Edits to a minibinder against a Granulicella mallensis plasmid stabilization system protein

Target, the plasmid stabilization system protein: MEARVPDKALCCISAYQLTPKATRDIFDIWLWIALDSVESADRVEIAILENCQMLAEMPKAGHLRIDLTKKAVLVWPASPYDKYVIVYDPRSNPLRILRVVHASRRKVWRRGI

Starting binder: QSADREAKKLFLRRARQFLREVEEADDDDAEAAFDRFASAAEKLFQEMRRRGADDDVLELFARITAKVKALFDYIRFARQ

The two are predicted to dock like this:
Amino acid sequence: MEARVPDKALCCISAYQLTPKATRDIFDIWLWIALDSVESADRVEIAILENCQMLAEMPKAGHLRIDLTKKAVLVWPASPYDKYVIVYDPRSNPLRILRVVHASRRKVWRRGI
Amino acid sequence: QSADREAKKLFLRRARQFLREVEEADDDDAEAAFDRFASAAEKLFQEMRRRGADDDVLELFARITAKVKALFDYIRFARQ
């Protein structure tokens, strides 16, 4: 008689959606790491996707970056690989993940937002 | 060993070229980009297998190819 926990989990699952650009961004990150270690590349990809799921559950967790864009988007450094920054629309449902960028590649931020 | 490293670099360049080509591509151009990648990937994969490349090299190629195909499929779906 353990139906209560599964029912709550099903009712409370929030969803995110990667844009094509965000999907491409994650693939590019994976490629750079996989030259050295496929295992490390997989761990980074998994961590990014887990952070996306957390943001779907807590869409206001991120921060504004008005220095990079005037659009109403938030940014979140993906723990524990915080050099990868998730850019998302906090008002969207399912939560739209717009870009995933390396902190040192600021030009990519402007093109995708 | 040196040949394996160069093959990895070439495969990565092909995959990154696909990523560049689809960034601003319409549906027809995205399909052409995928076809170019798939053709080059198959040739390189078979060449490296024939030359007895390590399993980790062949696995990397297989993983990259799967990710390119998944992205291509998603782009087609997202545009319907």

All structures and binding changes here are computational predictions, not experimental observations.

Mutant 1. Introduced into the starting binder, R16L is a predicted improvement for binding. In the binder's first helix, R16 forms a salt bridge with target D28 and leans on target W32. Leucine gives up both and lies against target L31, which binder A15 stops touching, while binder L60 picks up target L35. The new hydrophobic contacts may make up for the lost ion pair. This variant becomes the current lead.

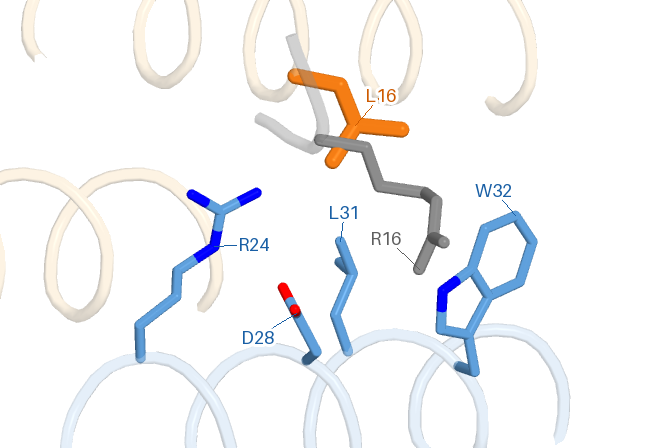
R16L near target R24, D28, L31 and W32, with the old side chain in gray, the new one in orange and target residues in blue. Only one of the repeated predictions is pictured each time, with dashes for its possible hydrogen bonds; only those that persist from model to model count as bonds in the text.

Mutant 2. Against the target, the K8R variant is predicted to perform far worse than the current lead. There, K8 in helix 1 donates a hydrogen bond to the backbone of target L35, whereas arginine only grazes that residue. The charge is the same, so the reach and shape of the lysine tip probably matter. K8 stays.

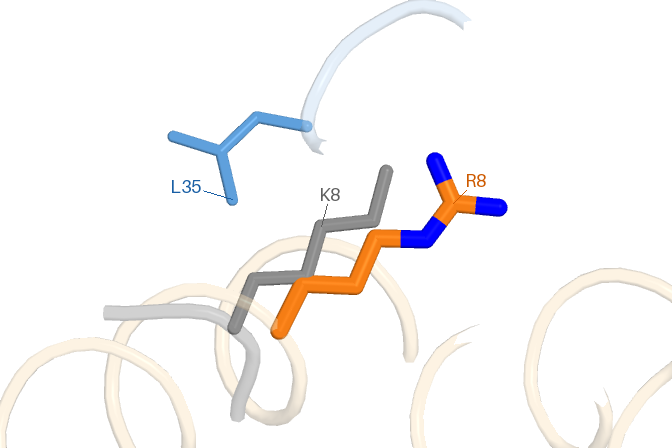
K8R beside target L35.

Mutant 3. Relative to the current lead, L71V is predicted to make a much poorer binder. L71, in helix 3, rests against target T23, R24 and F27. The shorter valine no longer reaches R24, and binder Y74 trades target T19 and P20 for L18. A small, beta-branched residue seems unable to fill this space, and leucine is kept.

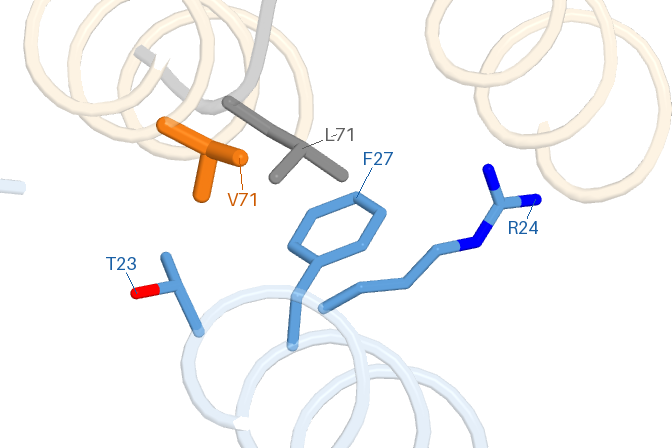
L71V with target T23, R24 and F27.

Mutant 4. Benchmarked against the current lead, the L12E variant ranks higher for predicted binding. Both side chains lie along target L31 and L35 from helix 1, glutamate presumably using its methylene groups. Elsewhere, binder R63 loses target V38 and binder Y74 loses target T19, so the contacts don't explain the gain. The current lead now carries R16L and L12E.

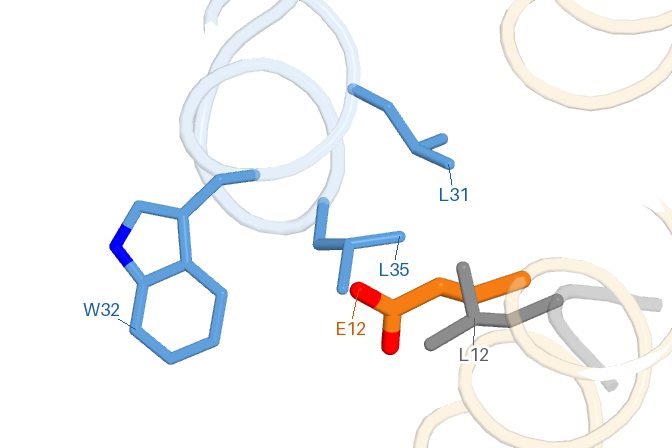
L12E with target L31, W32 and L35.

Mutant 5. In this binder, A15G is a large predicted setback. A15 has no consistent contact with the target, and glycine just brushes target F27. Around it, binder L16 moves from target L31 to F27, binder E12 loses target L35 and binder L60 loses target V38. New contacts from binder E23 and I75 evidently don't compensate. Glycine may loosen helix 1, so alanine stays.

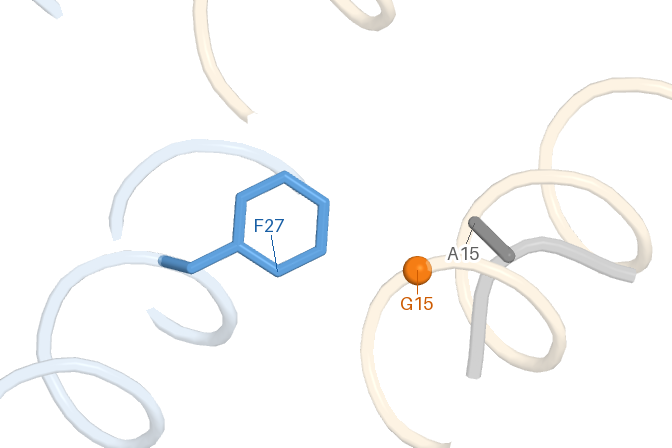
A15G near target F27.

Mutant 6. The L71T variant is expected to perform worse against the target than the current lead. Threonine keeps target F27 but lets go of T23 and R24. Binder K8 also loses its hydrogen bond, and binder R20 comes close to the like-charged target R24. As with valine, a short, beta-branched side chain appears to be a poor substitute for L71, which remains.

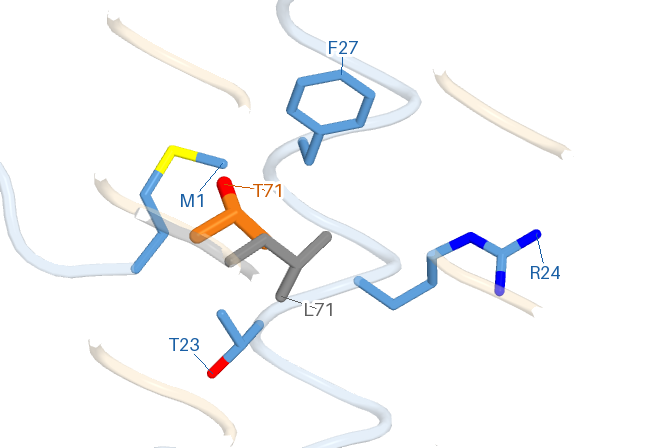
L71T with target T23, R24 and F27.

Mutant 7. Compared with the current lead, I64V is predicted to leave binding about unchanged. I64 in helix 3 touches target W30 and L31. Valine, one carbon smaller, holds only W30, while binder R63 regains target V38. The reach to L31 looks dispensable here, but with no gain the edit is not carried forward.

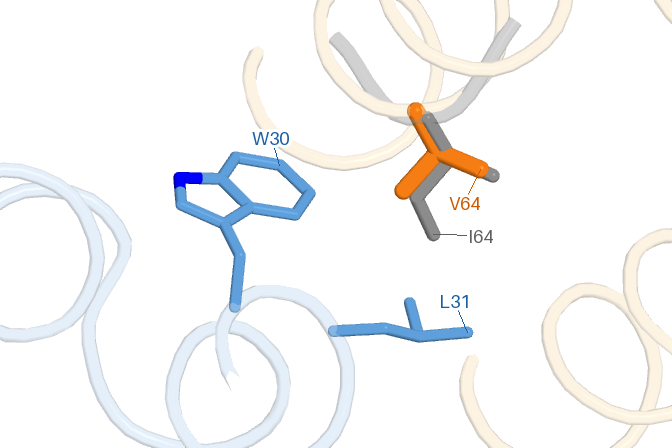
I64V with target W30 and L31.

Mutant 8. Set beside the current lead, the R79K variant ranks about equally for computed binding. Position 79 is at the end of helix 3, and neither side chain makes lasting contact with the target. A swap that keeps the charge away from the interface would be expected to do little. R79 is retained.

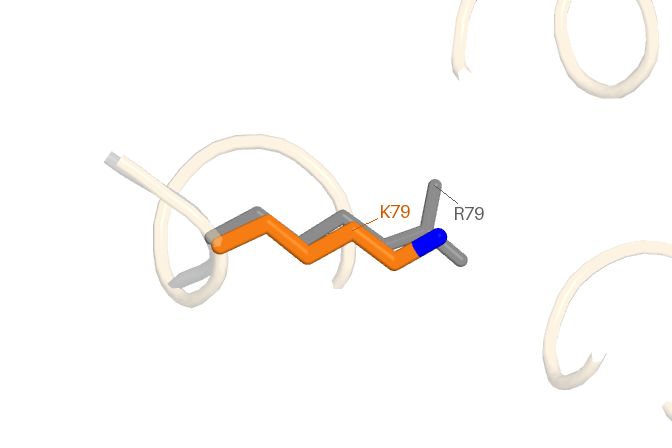
R79K, with no target residue close enough to be drawn.

Mutant 9. Introduced into the current lead, E59Y is a roughly neutral change for predicted binding. E59 in helix 3 does not engage the target, whereas the tyrosine reaches target V38, as binder R63 now also does. Extra contact at this edge of the site apparently adds little, and the edit is dropped.

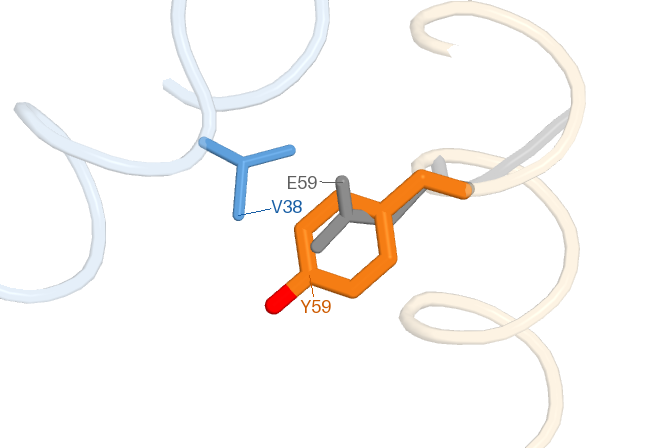
E59Y beside target V38.

Mutant 10. Against the target, the K8F variant is modelled as performing far worse than the current lead. Phenylalanine touches target L35, but its ring cannot replace lysine's hydrogen bond to that backbone. The binder shifts its pose, with its L16 leaving target L31 for F27 and D28, and its L71 losing target R24. Together with K8R, this suggests the hydrogen bond helps position the binder. K8 stays.

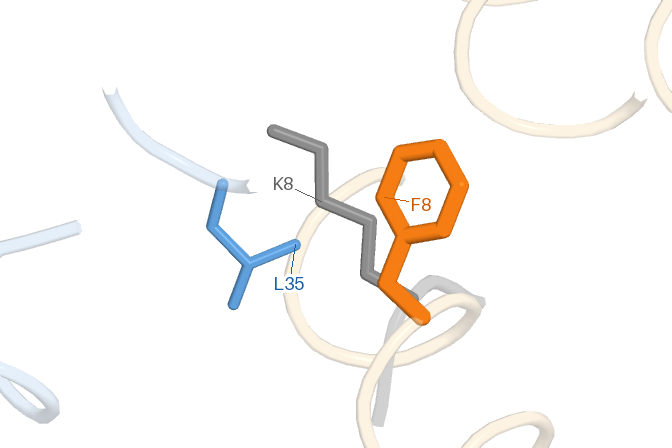
K8F beside target L35, with the old binder laid onto the new pose.

Mutant 11. K67P is predicted to make a far poorer binder than the current lead. K67 lays its aliphatic stem against target F27 and W30 and forms a salt bridge with target E45. The proline variant cannot be placed on the target reliably, so its contacts are unknown. Proline lacks both the reach and the charge, and may also disrupt helix 3. The edit is discarded.

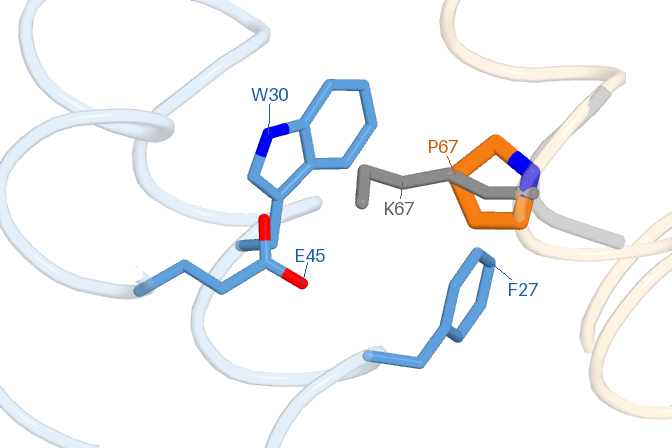
K67P near target F27, W30 and E45, with the variant laid onto the earlier design's pose.

Mutant 12. Measured against the current lead, the L60M variant ranks lower for predicted binding. From helix 3, L60 fits against target A34, L35 and V38. Methionine keeps L35 and V38 but misses A34, and binder L71 loses target R24. Leucine's branched shape probably suits this hydrophobic patch better than an unbranched, flexible chain, and L60 is kept.

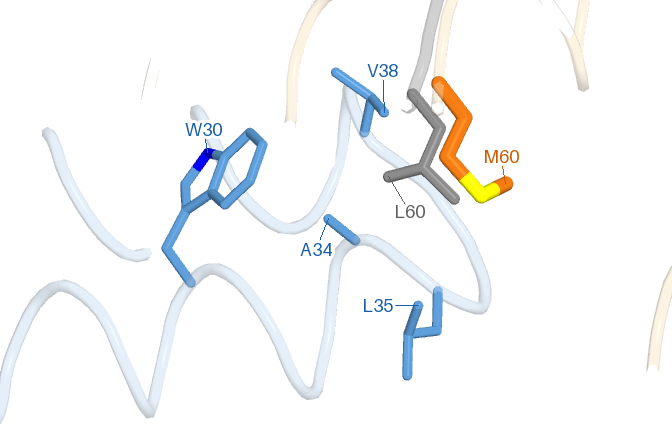
L60M with target W30, A34, L35 and V38.

Mutant 13. In the current lead, R63K is close to neutral for predicted binding. R63 in helix 3 lies against target W30 and forms a salt bridge with target D42. Lysine does both and also touches target V38. Either long, positive side chain seems to serve, so R63 stays.

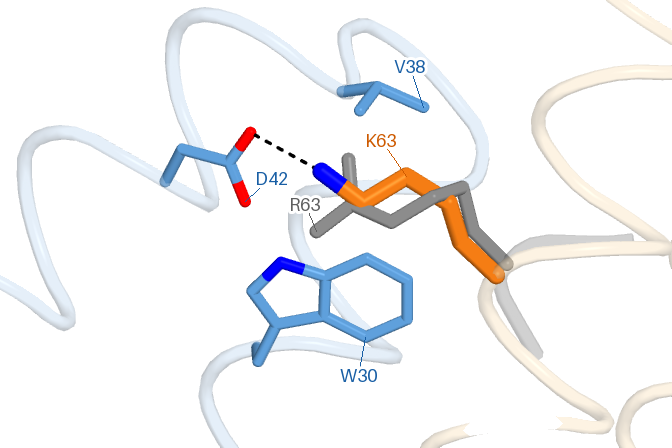
R63K with target W30, V38 and D42.

Mutant 14. The K67M variant is expected to perform much worse than the current lead. Again the placement on the target is too uncertain to read contacts from. Methionine is comfortable in a helix and could plausibly cover target F27 and W30, but it cannot form a salt bridge with target E45. That points to lysine's charge as the likely requirement, and K67 is kept.

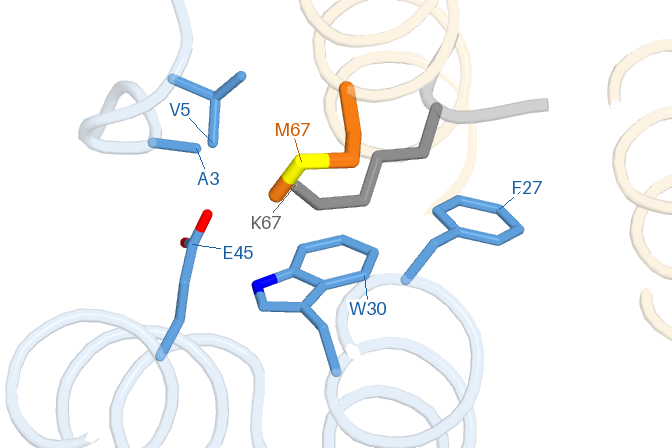
K67M near target F27, W30 and E45.

Mutant 15. Against the current lead, E12Q is predicted to leave binding much the same. Glutamine lies along target L31 and L35 just as glutamate does. The earlier gain from L12E therefore probably doesn't depend on negative charge, and a polar side chain of this length may be enough. E12 remains.

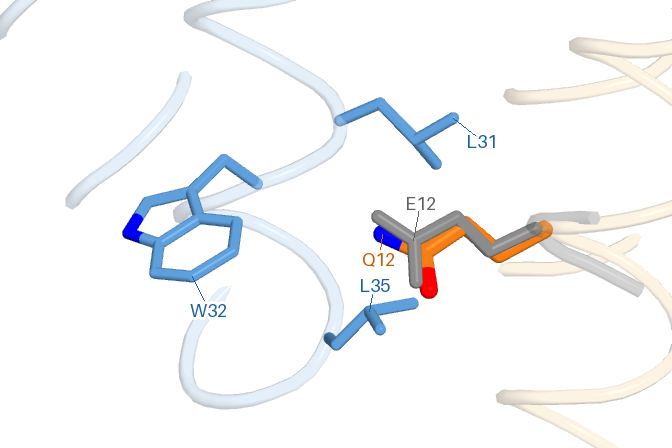
E12Q with target L31, W32 and L35.

Mutant 16. Benchmarked against the current lead, the A78M variant ranks about level for computed binding. Near the end of helix 3, both alanine and methionine touch target P20. With methionine, binder Y74 loses P20 and binder R63 gains target V38. The larger side chain seems to fit without adding anything, so it is not adopted.

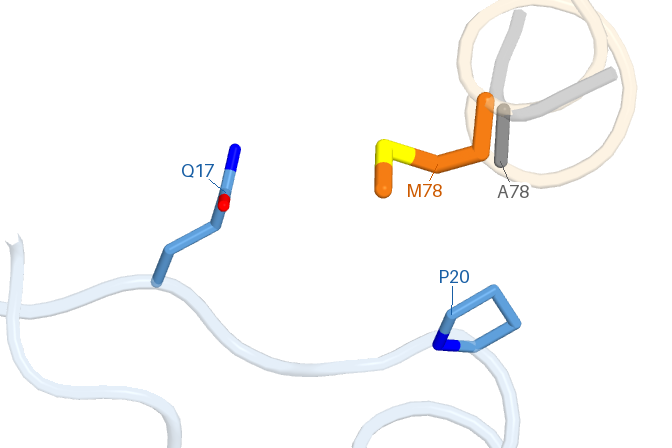
A78M near target Q17 and P20.

Mutant 17. Introduced into the current lead, L16R is a roughly neutral change for predicted binding. This reverses the first edit, but now with E12 present. Arginine restores the salt bridge with target D28 and this time also touches target L31, which the original R16 did not. Contact with L31 may thus matter more than which residue supplies it, and leucine's advantage seems to depend on its neighbours. L16 stays.

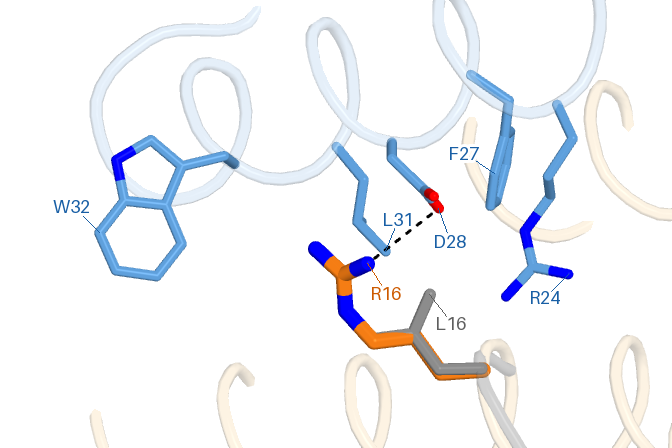
L16R with target R24, F27, D28, L31 and W32.

Mutant 18. Against the target, the R63L variant is predicted to perform far worse than the current lead. Leucine touches target V38 but loses both W30 and the salt bridge with D42. Helix 1 contacts change too: binder L16 loses target L31, and binder E12 leaves target L35 and nears the like-charged target D28. Since lysine is tolerated, length and positive charge are probably what count. R63 is kept.

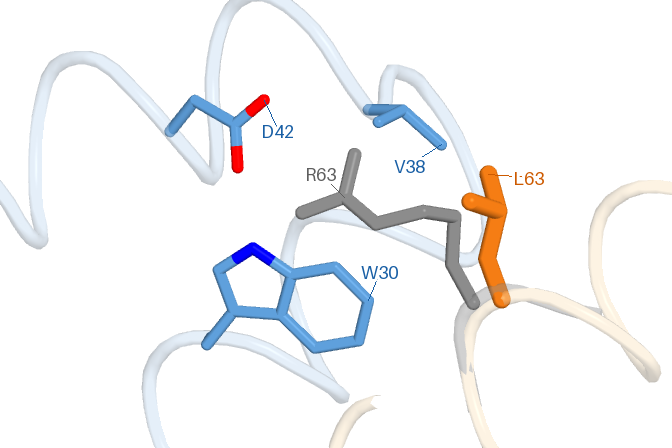
R63L with target W30, V38 and D42.

Mutant 19. Relative to the current lead, L19H is predicted to give a much poorer binder. L19 in helix 1 sits against target R24 and F27. Histidine keeps R24 and adds a hydrogen bond to target D28, but loses F27, and binder K8 loses its hydrogen bond to the target. The new polar contact apparently cannot repay those losses, so L19 stays.

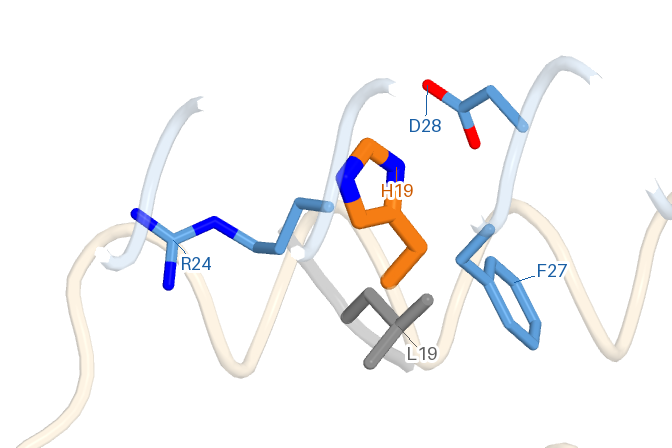
L19H with target R24, F27 and D28.

The best design overall is mutant 4, which carries R16L and L12E and is predicted to bind far better than the starting binder, with a confidently modelled interface.

Final binder: QSADREAKKLFERRALQFLREVEEADDDDAEAAFDRFASAAEKLFQEMRRRGADDDVLELFARITAKVKALFDYIRFARQ

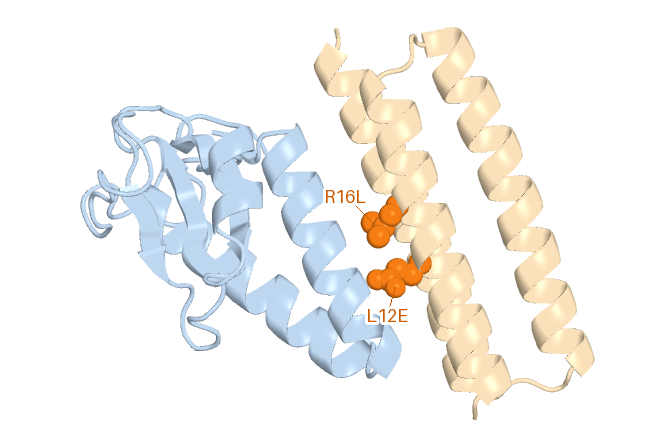
The final complex, with the target in pale blue, the binder in pale orange and the side chains changed from the start as orange spheres.

For this target, the predictions favor nonpolar coverage of its helical face around F27, W30, L31 and L35, supported by well-placed positive side chains. On the binder, that means leucine at 19 and 71 against target R24 and F27, and leucine at 60 against target A34, L35 and V38. It also means lysine at 8 for the target's L35 backbone, lysine at 67 for target E45, and arginine or lysine at 63 for target D42. Position 12 does best with glutamate or glutamine, while 16 accepts leucine or arginine once E12 is in place. Binder V68 against target F27, E23 paired with target R24, and Y74 bonded to the target's L18 backbone also contribute contacts, but are never varied.

The predictions argue against removing the charge at 63 or 67, putting arginine or phenylalanine at 8, shortening 71, or using histidine at 19, methionine at 60 or glycine at 15. The edits tried at 59, 64, 78 and 79 make little predicted difference.